The target is EU519_00485, an archaeal protein of the UPF0147 family, and the sequence used here may cover only one domain of it. The site is an almost entirely helical surface, and the binder facing it is a 124-residue nanobody (VHH).

Target sequence: MDPETQKSIDQSKHLLKQISEDSSVPRNIRRAANEAIAVLENEADSPAARAQNAISMLDEPSQDPNCPNHARTKIWHVSSLLEPIRD

Starting nanobody: DVQLVESGGGLVQPGGSLRLSCAASGRTSSIIIMGWFRQAPGKEREFIGAILWSRGWTYYAVSEKGRFTISRDNSKNTLYLQMNSLRPEDTAVYYCAARVHPGDDLSPKYWDYWGQGTLVTVSS

Modelled complex:
């Protein structure tokens, strides 16, 4: 895997972990963050497939009116890190 | 080398509406986030809201209280700000801005490109 791609995945997992461990974030959003981490760790999929699958899991939480702003901006950061990943 | 040009500003009566446009040109494929700011005389530049360019996800400053709507037209590389129920306090120069790098800090210093601004005056 390209070093820049690995760096983006690692940073994305770090941001998602901050969301999943933040008790001020609603449970459904914390669960979506954990599921996105698991998808990013699935080595059976290509890096591009992992990235797109993770972004898809974050689509609903990013639009949830109960999503706190600090979690929402982290979700945006993750999407921008993952979107450029290509196989 | 992104260029941003705002338009649609002008004089409007209280309670009125305006739609601002921001046309992006140049290396527009590098744009990650676009946003709107405003600056009233003697005040610091204030964040209004932003849109994640690829996904269309929006985020608004708490202070705007639902009167403003951000949208985009990707085919025209154009950002919009619909402003309703305008008040004299909304009088400001409105700036379009773009980011070409990721991040979760939306303060003004982390935006890479800025338009020159369009003046909105709300007065009788």
């Amino acid at each position: 895997m390209d070093p820049e791609t690995q760096k983006s995945i690692d940073q994305s997992k770090h941001l998602l972990k901050q969301i999943s461990e933040d008790s001020s974030v609603p449970r459904n959003i914390r669960r979506a963050a954990n599921e996105a981490i698991a998808v990013l760790e699935n080595e059976a999929d290509s890096p591009a497939a992992r990235a797109q699958n993770a972004i898809s899991m974050l689509d609903e939480p990013s639009q949830d009116p109960n999503c706190p702003n600090h979690a929402r901006t982290k979700i945006w950061h993750v999407s921008s890190l993952l979107e450029p990943i290509r196989d | 080398d992104v260029q941003l040009v705002e338009s649609g500003g002008g004089l409007v009566q209280p309670g009125g509406s305006l739609r601002l446009s921001c046309a992006a040109s140049g290396r527009t494929s590098s744009i990650i986030i676009m946003g709107w700011f405003r600056q009233a005389p003697g005040k610091e530049r204030e964040f209004i809201g932003a849109i994640l360019w690829s996904r269309g996800w929006t985020y608004y400053a708490v202070s705007e209280k639902g009167r403003f709507t951000i949208s985009r037209d990707n085919s025209k590389n154009t950002l919009y700000l619909q402003m309703n129920s305008l008040r004299p306090e909304d009088t400001a120069v409105y700036y379009c801005a773009a980011r070409v790098h990721p991040g979760d800090d939306l303060s003004p210093k982390y935006w890479d490109y800025w338009g020159q601004g369009t003046l909105v005056t709300v007065s009788s």

All structures and binding effects described here come from a prediction model, with nothing measured at the bench. Residues are numbered sequentially along each chain, without an antibody numbering scheme. Each candidate is made from, and compared with, the best design so far, which I call the parent sequence.

In the starting model, the nanobody's I33 (CDR1) and A50, L52, W57 and Y59 (CDR2) gather around target W76. Nanobody R55 forms a salt bridge with target D59, while D104 and L106 of CDR3 rest against target T73.

## Candidate 1: I51V and W57Y

Combining I51V with W57Y in CDR2 gives a candidate that underperforms in silico. Position 51 only grazes target W76 with either side chain. The tryptophan at 57, however, lies across target L58, D59, S62, I75, W76 and S79. Tyrosine preserves its hydrogen bond to D59 but packs against just D59 and Q63, and nanobody A50 also loses target W76. New contacts elsewhere, with target H70, T73 and H77, do not compensate. The smaller ring is the likelier cause, though the mutations are not tested separately.

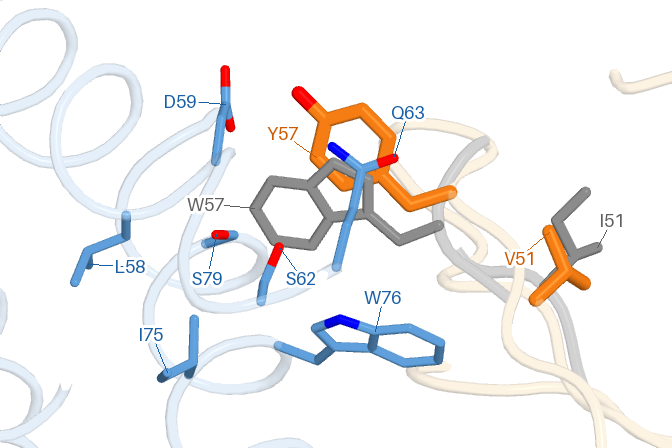
W57Y and I51V near target D59, Q63 and W76, with old side chains in gray, new ones in orange and target residues in blue. Each close-up shows one of several predicted models, with close polar atoms joined by dashes; the text goes by what most predictions agree on, which may be fewer bonds.

## Candidate 2: I51L

On its own, I51L performs about level with the parent sequence and is not kept. Leucine, like isoleucine, merely brushes target W76, so rearranging the branches of this hydrophobic side chain probably changes little that the target encounters.

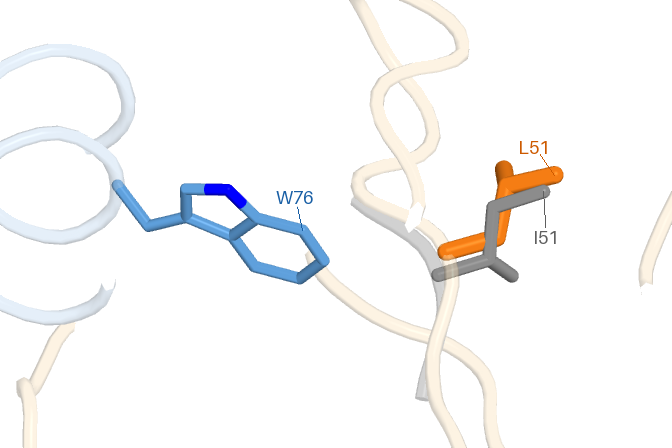
I51L beside target W76.

## Candidate 3: G103V and D104N

The CDR3 pair G103V and D104N underperforms in silico. In the parent sequence, G103 skims target H77 and S80, and D104 leans on target T73. The model cannot place the mutant reliably, so there are no new contacts to interpret. Valine could restrict a loop shape that glycine allows, or the lost negative charge could matter, but both ideas are conjecture.

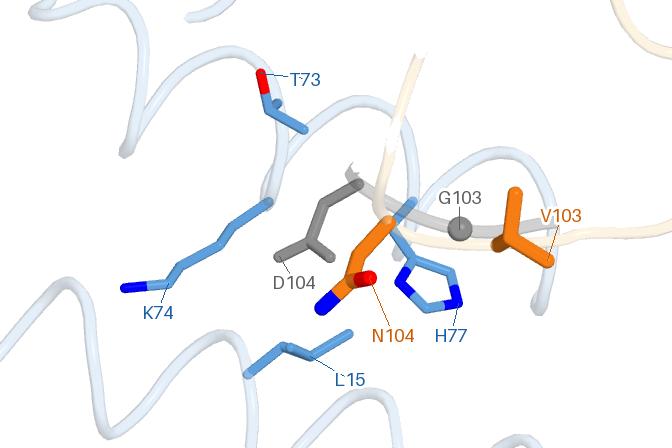
G103V and D104N with target L15, T73, K74 and H77.

## Candidate 4: G103A and D104E

With G103A and D104E at the same positions, the nanobody again underperforms in silico. Alanine makes only glancing contact with target H77, position 104 trades packing on target T73 for a backbone hydrogen bond to it, and nanobody I32 reaches target S80. These contacts do not explain the decline. The charge survives this time, and both CDR3 pairs remove G103, which hints that the glycine's flexibility is useful.

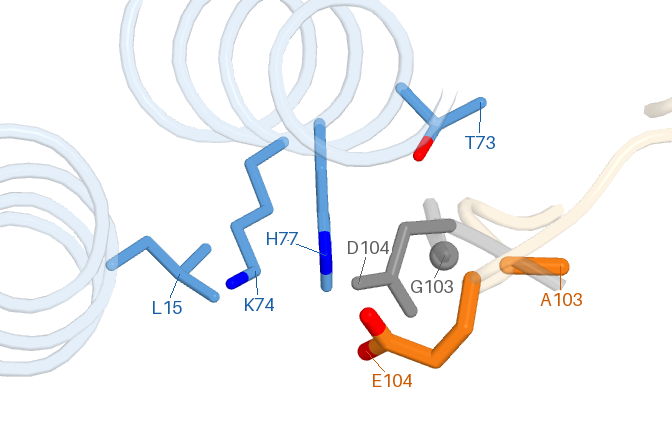
G103A and D104E with target L15, T73, K74 and H77.

## Candidate 5: W57N and P102H

Pairing W57N in CDR2 with P102H in CDR3 underperforms badly in silico. The parent sequence has W57 spread over the target from L58 to S79 and P102 against target L81, whereas the mutant has no dependable predicted placement. A small, polar asparagine could hardly cover the area of a tryptophan. That reading agrees with candidate 1, although the histidine may share the blame.

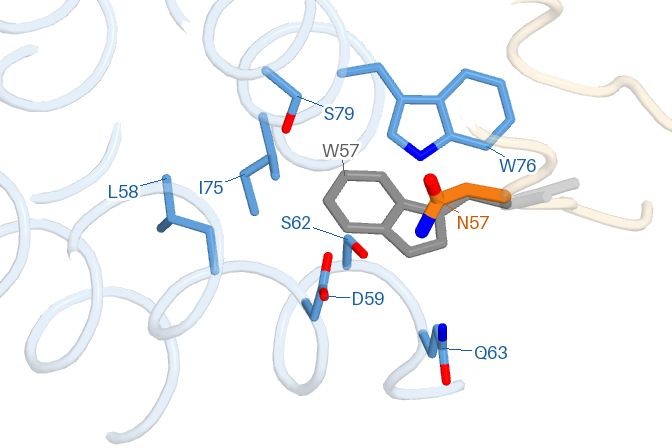
W57N among target residues including L58, D59, S62 and W76.

## Candidate 6: Y59G

The CDR2 mutation Y59G outperforms in silico and becomes part of the parent sequence. Tyrosine lies against target N69, R72, T73 and W76, while glycine scarcely reaches R72 and W76. In exchange, the neighbouring nanobody residue T58 gains a backbone hydrogen bond to target Q63. Removing the ring may let this strand settle more comfortably against the target. A side chain can touch plenty of surface without being the best predicted choice.

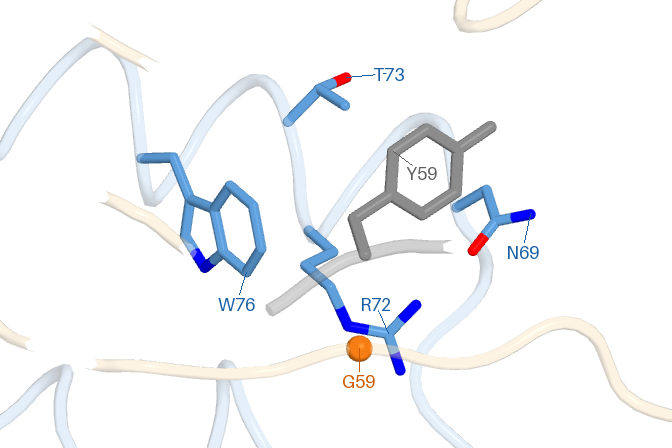
Y59G with target N69, R72, T73 and W76.

## Candidate 7: D104L

D104L underperforms the updated parent sequence by a wide margin in silico. The aspartate at this stage has a backbone hydrogen bond to target T73, which leucine replaces with packing on T73 and W76. Nanobody S54 gains contact with target E83, but T58 loses its bond to target Q63, and P102 and L106 come away from target H77 and T73, respectively. The hydrophobic replacement seems to shift the binder, disturbing both CDR2 and CDR3.

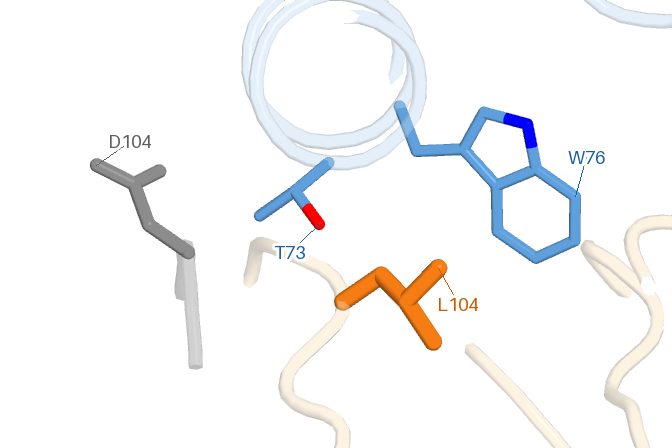
D104L near target T73 and W76, with the old binder superimposed on the new pose.

## Candidate 8: P102F

Introducing P102F into CDR3 yields a candidate that outperforms in silico, so it is carried forward. Proline rests on target H77 in the parent sequence, and phenylalanine extends that contact to W76 and S80. A broad aromatic ring suits a patch lined by tryptophan and histidine, and the added coverage plausibly outweighs the lost contact between nanobody R55 and target I55.

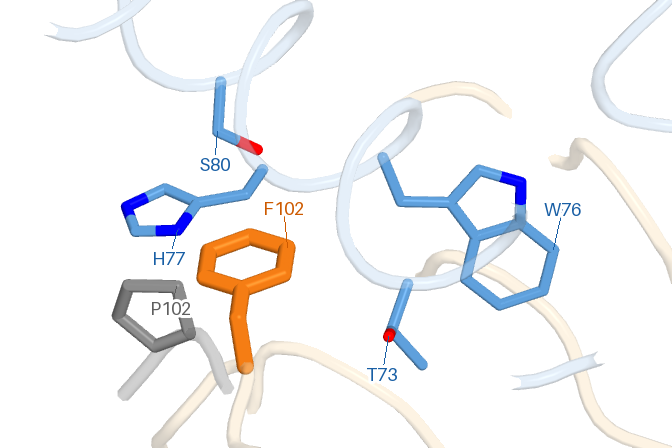
P102F with target T73, W76, H77 and S80.

## Candidate 9: I51L

Tried in the new background, I51L roughly matches the parent sequence in silico, and isoleucine stays. Either residue remains on the fringe of target W76. Nanobody R55 regains its contact with target I55, with no evident benefit.

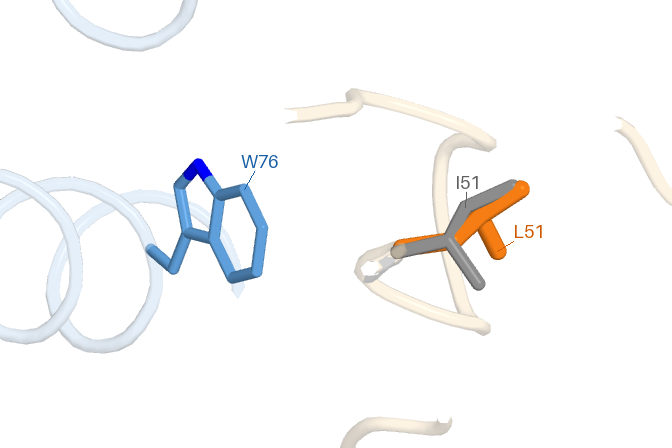
I51L and the nearby target W76.

## Candidate 10: I33V

Shortening a CDR1 side chain with I33V underperforms in silico. Both residues sit against target W76, and nanobody R55 even recovers target I55, so the pattern of contacts offers no clear reason. Valine has one carbon fewer and may fill the space beside the target's tryptophan less snugly.

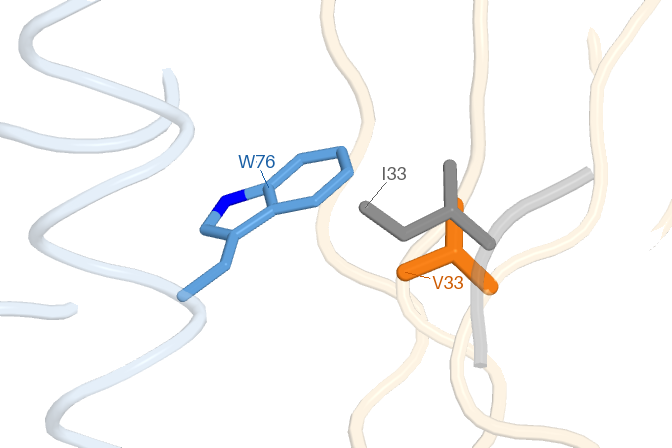
I33V next to target W76.

## Candidate 11: I32K and T58V

Together, I32K in CDR1 and T58V in CDR2 outperform in silico, and both join the parent sequence. Position 32 has no consistent target contact before or after. Position 58 keeps its hydrogen bond to target Q63, which runs through the backbone and so needs no threonine hydroxyl. Elsewhere, nanobody R55 picks up target I55, and D105 picks up target N69. Valine may steady the strand, and lysine may suit a position facing solvent, but neither can be credited individually.

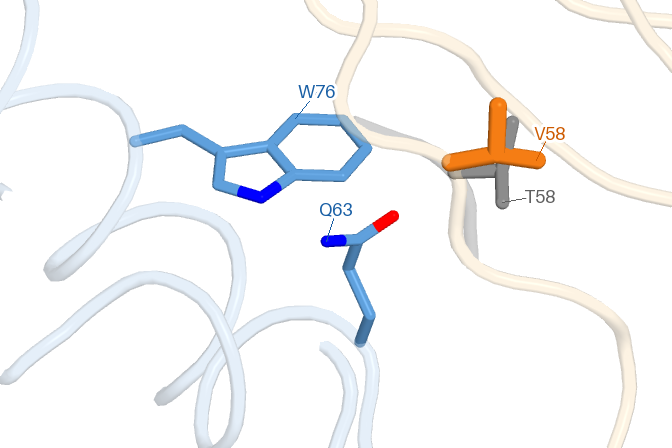
T58V with target Q63 and W76.

## Candidate 12: D105G

In silico, the CDR3 mutation D105G underperforms severely. Aspartate nestles against target N69 and H70, whereas glycine retains only a faint touch on H70. Next door, nanobody D104 loses its backbone hydrogen bond to target T73. The D105 side chain probably both supplies contact and helps hold the loop in a shape that a flexible glycine cannot maintain.

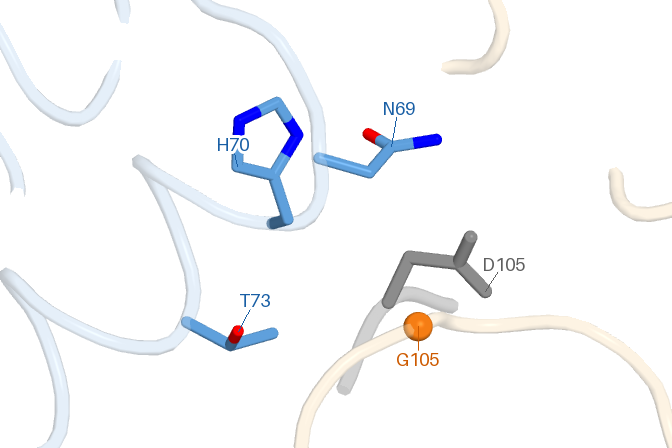
D105G with target N69, H70 and T73.

## Candidate 13: R55N and W57K

A candidate carrying R55N and W57K in CDR2 underperforms in silico. In the parent sequence, R55 lies on target I55 and now forms its salt bridge with target E83, and asparagine keeps neither interaction. Lysine at 57 makes a salt bridge with target D59 and touches Q63, but gives up the rest of the tryptophan's wide footprint. Nanobody V58 also loses its bond to target Q63. The new charge pair apparently cannot repay these combined losses.

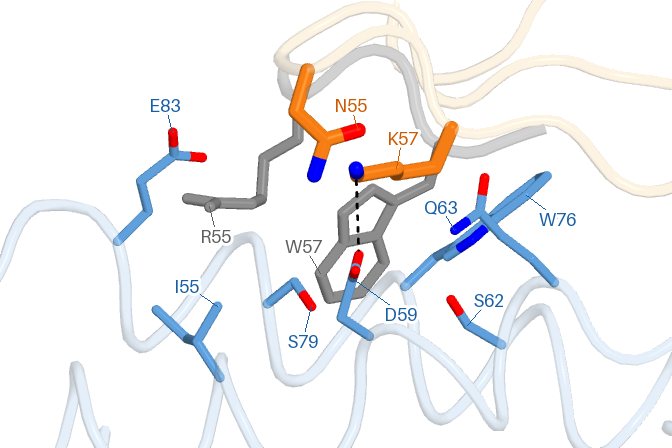
R55N and W57K among target residues including I55, D59, Q63, W76 and E83.

## Candidate 14: D104L

Repeated on the current parent sequence, D104L underperforms in silico, though by less than in candidate 7. This time the backbone hydrogen bond to target T73 survives, and the contacts leave the result unexplained. Aspartate may contribute through its charge or its influence on loop shape, neither of which leucine would be expected to reproduce.

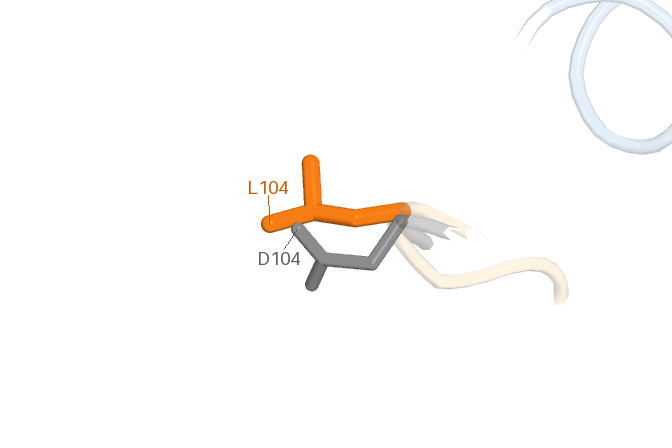
D104L, with no target residue near enough to be drawn.

## Candidate 15: V58T and F102M

The reversion V58T, combined with F102M, underperforms heavily in silico. Threonine only skirts target S62, Q63, R72 and W76, and the backbone bond to Q63 disappears. Methionine still meets target W76 and H77 but misses S80, and nanobody D105 loses target N69. Threonine supports the Q63 bond in earlier designs, so it is unlikely to explain everything. A flexible methionine may brace CDR3 less well than a flat ring, but the two effects cannot be separated.

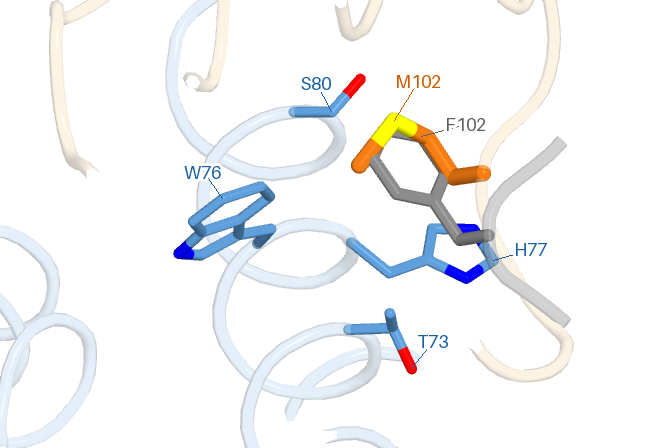
F102M with target T73, W76, H77 and S80.

## Candidate 16: A50R

With A50R in CDR2, the nanobody greatly underperforms in silico. Alanine fits directly against target W76, and the mutant gives no trustworthy bound structure. A long, charged arginine probably finds no room in a space suited to a methyl group.

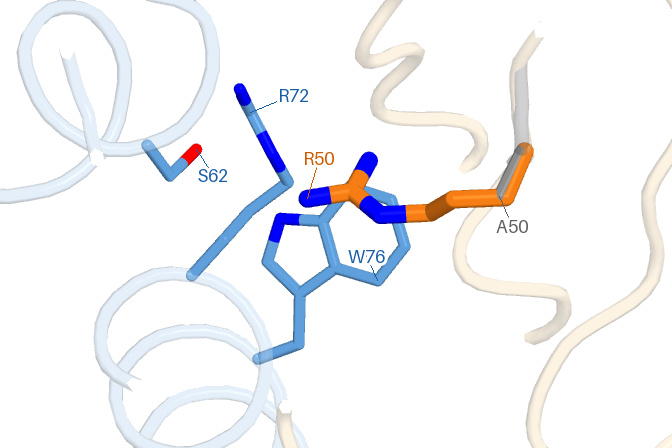
A50R superimposed on the earlier design's pose, with target S62, R72 and W76.

## The resulting design

The best design overall is candidate 11, which carries I32K, T58V, Y59G and P102F. It far outperforms the starting nanobody in silico, and its interface is predicted with confidence.

Final sequence: DVQLVESGGGLVQPGGSLRLSCAASGRTSSIKIMGWFRQAPGKEREFIGAILWSRGWVGYAVSEKGRFTISRDNSKNTLYLQMNSLRPEDTAVYYCAARVHFGDDLSPKYWDYWGQGTLVTVSS

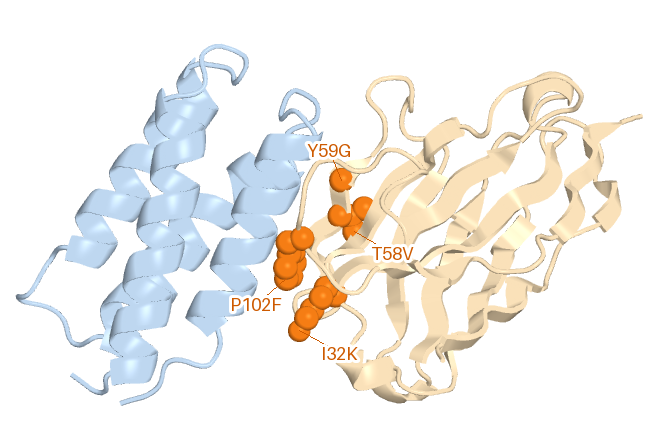
The whole final complex, with the target in pale blue, the binder in pale orange and side chains that differ from the start as orange spheres.

## What this target wants from a binder

The predictions favor a close hydrophobic fit around target W76, supplied by nanobody I33, A50, L52, W57 and F102. Size appears to matter, with isoleucine preferred to valine at 33 and a small alanine to arginine at 50. Large aromatics suit the flanks, where W57 spans the target surface around I55, L58, D59, S62 and Q63, and F102 covers target H77 and S80.

Around that core, the favored design makes backbone hydrogen bonds from V58 to target Q63 and from D104 to target T73. It has glycine in place of tyrosine at 59, arginine at 55 to pair with target E83, aspartate at 105 against target N69 and H70, and leucine at 106 against target N69 and T73. Nanobody position 51 accepts isoleucine or leucine about equally.

The predictions argue against a bulky charged residue at binder position 50, leucine at 104 and glycine at 105. Every candidate that replaces W57 or G103 also falls behind, so both are best retained, although that evidence comes only from paired mutations.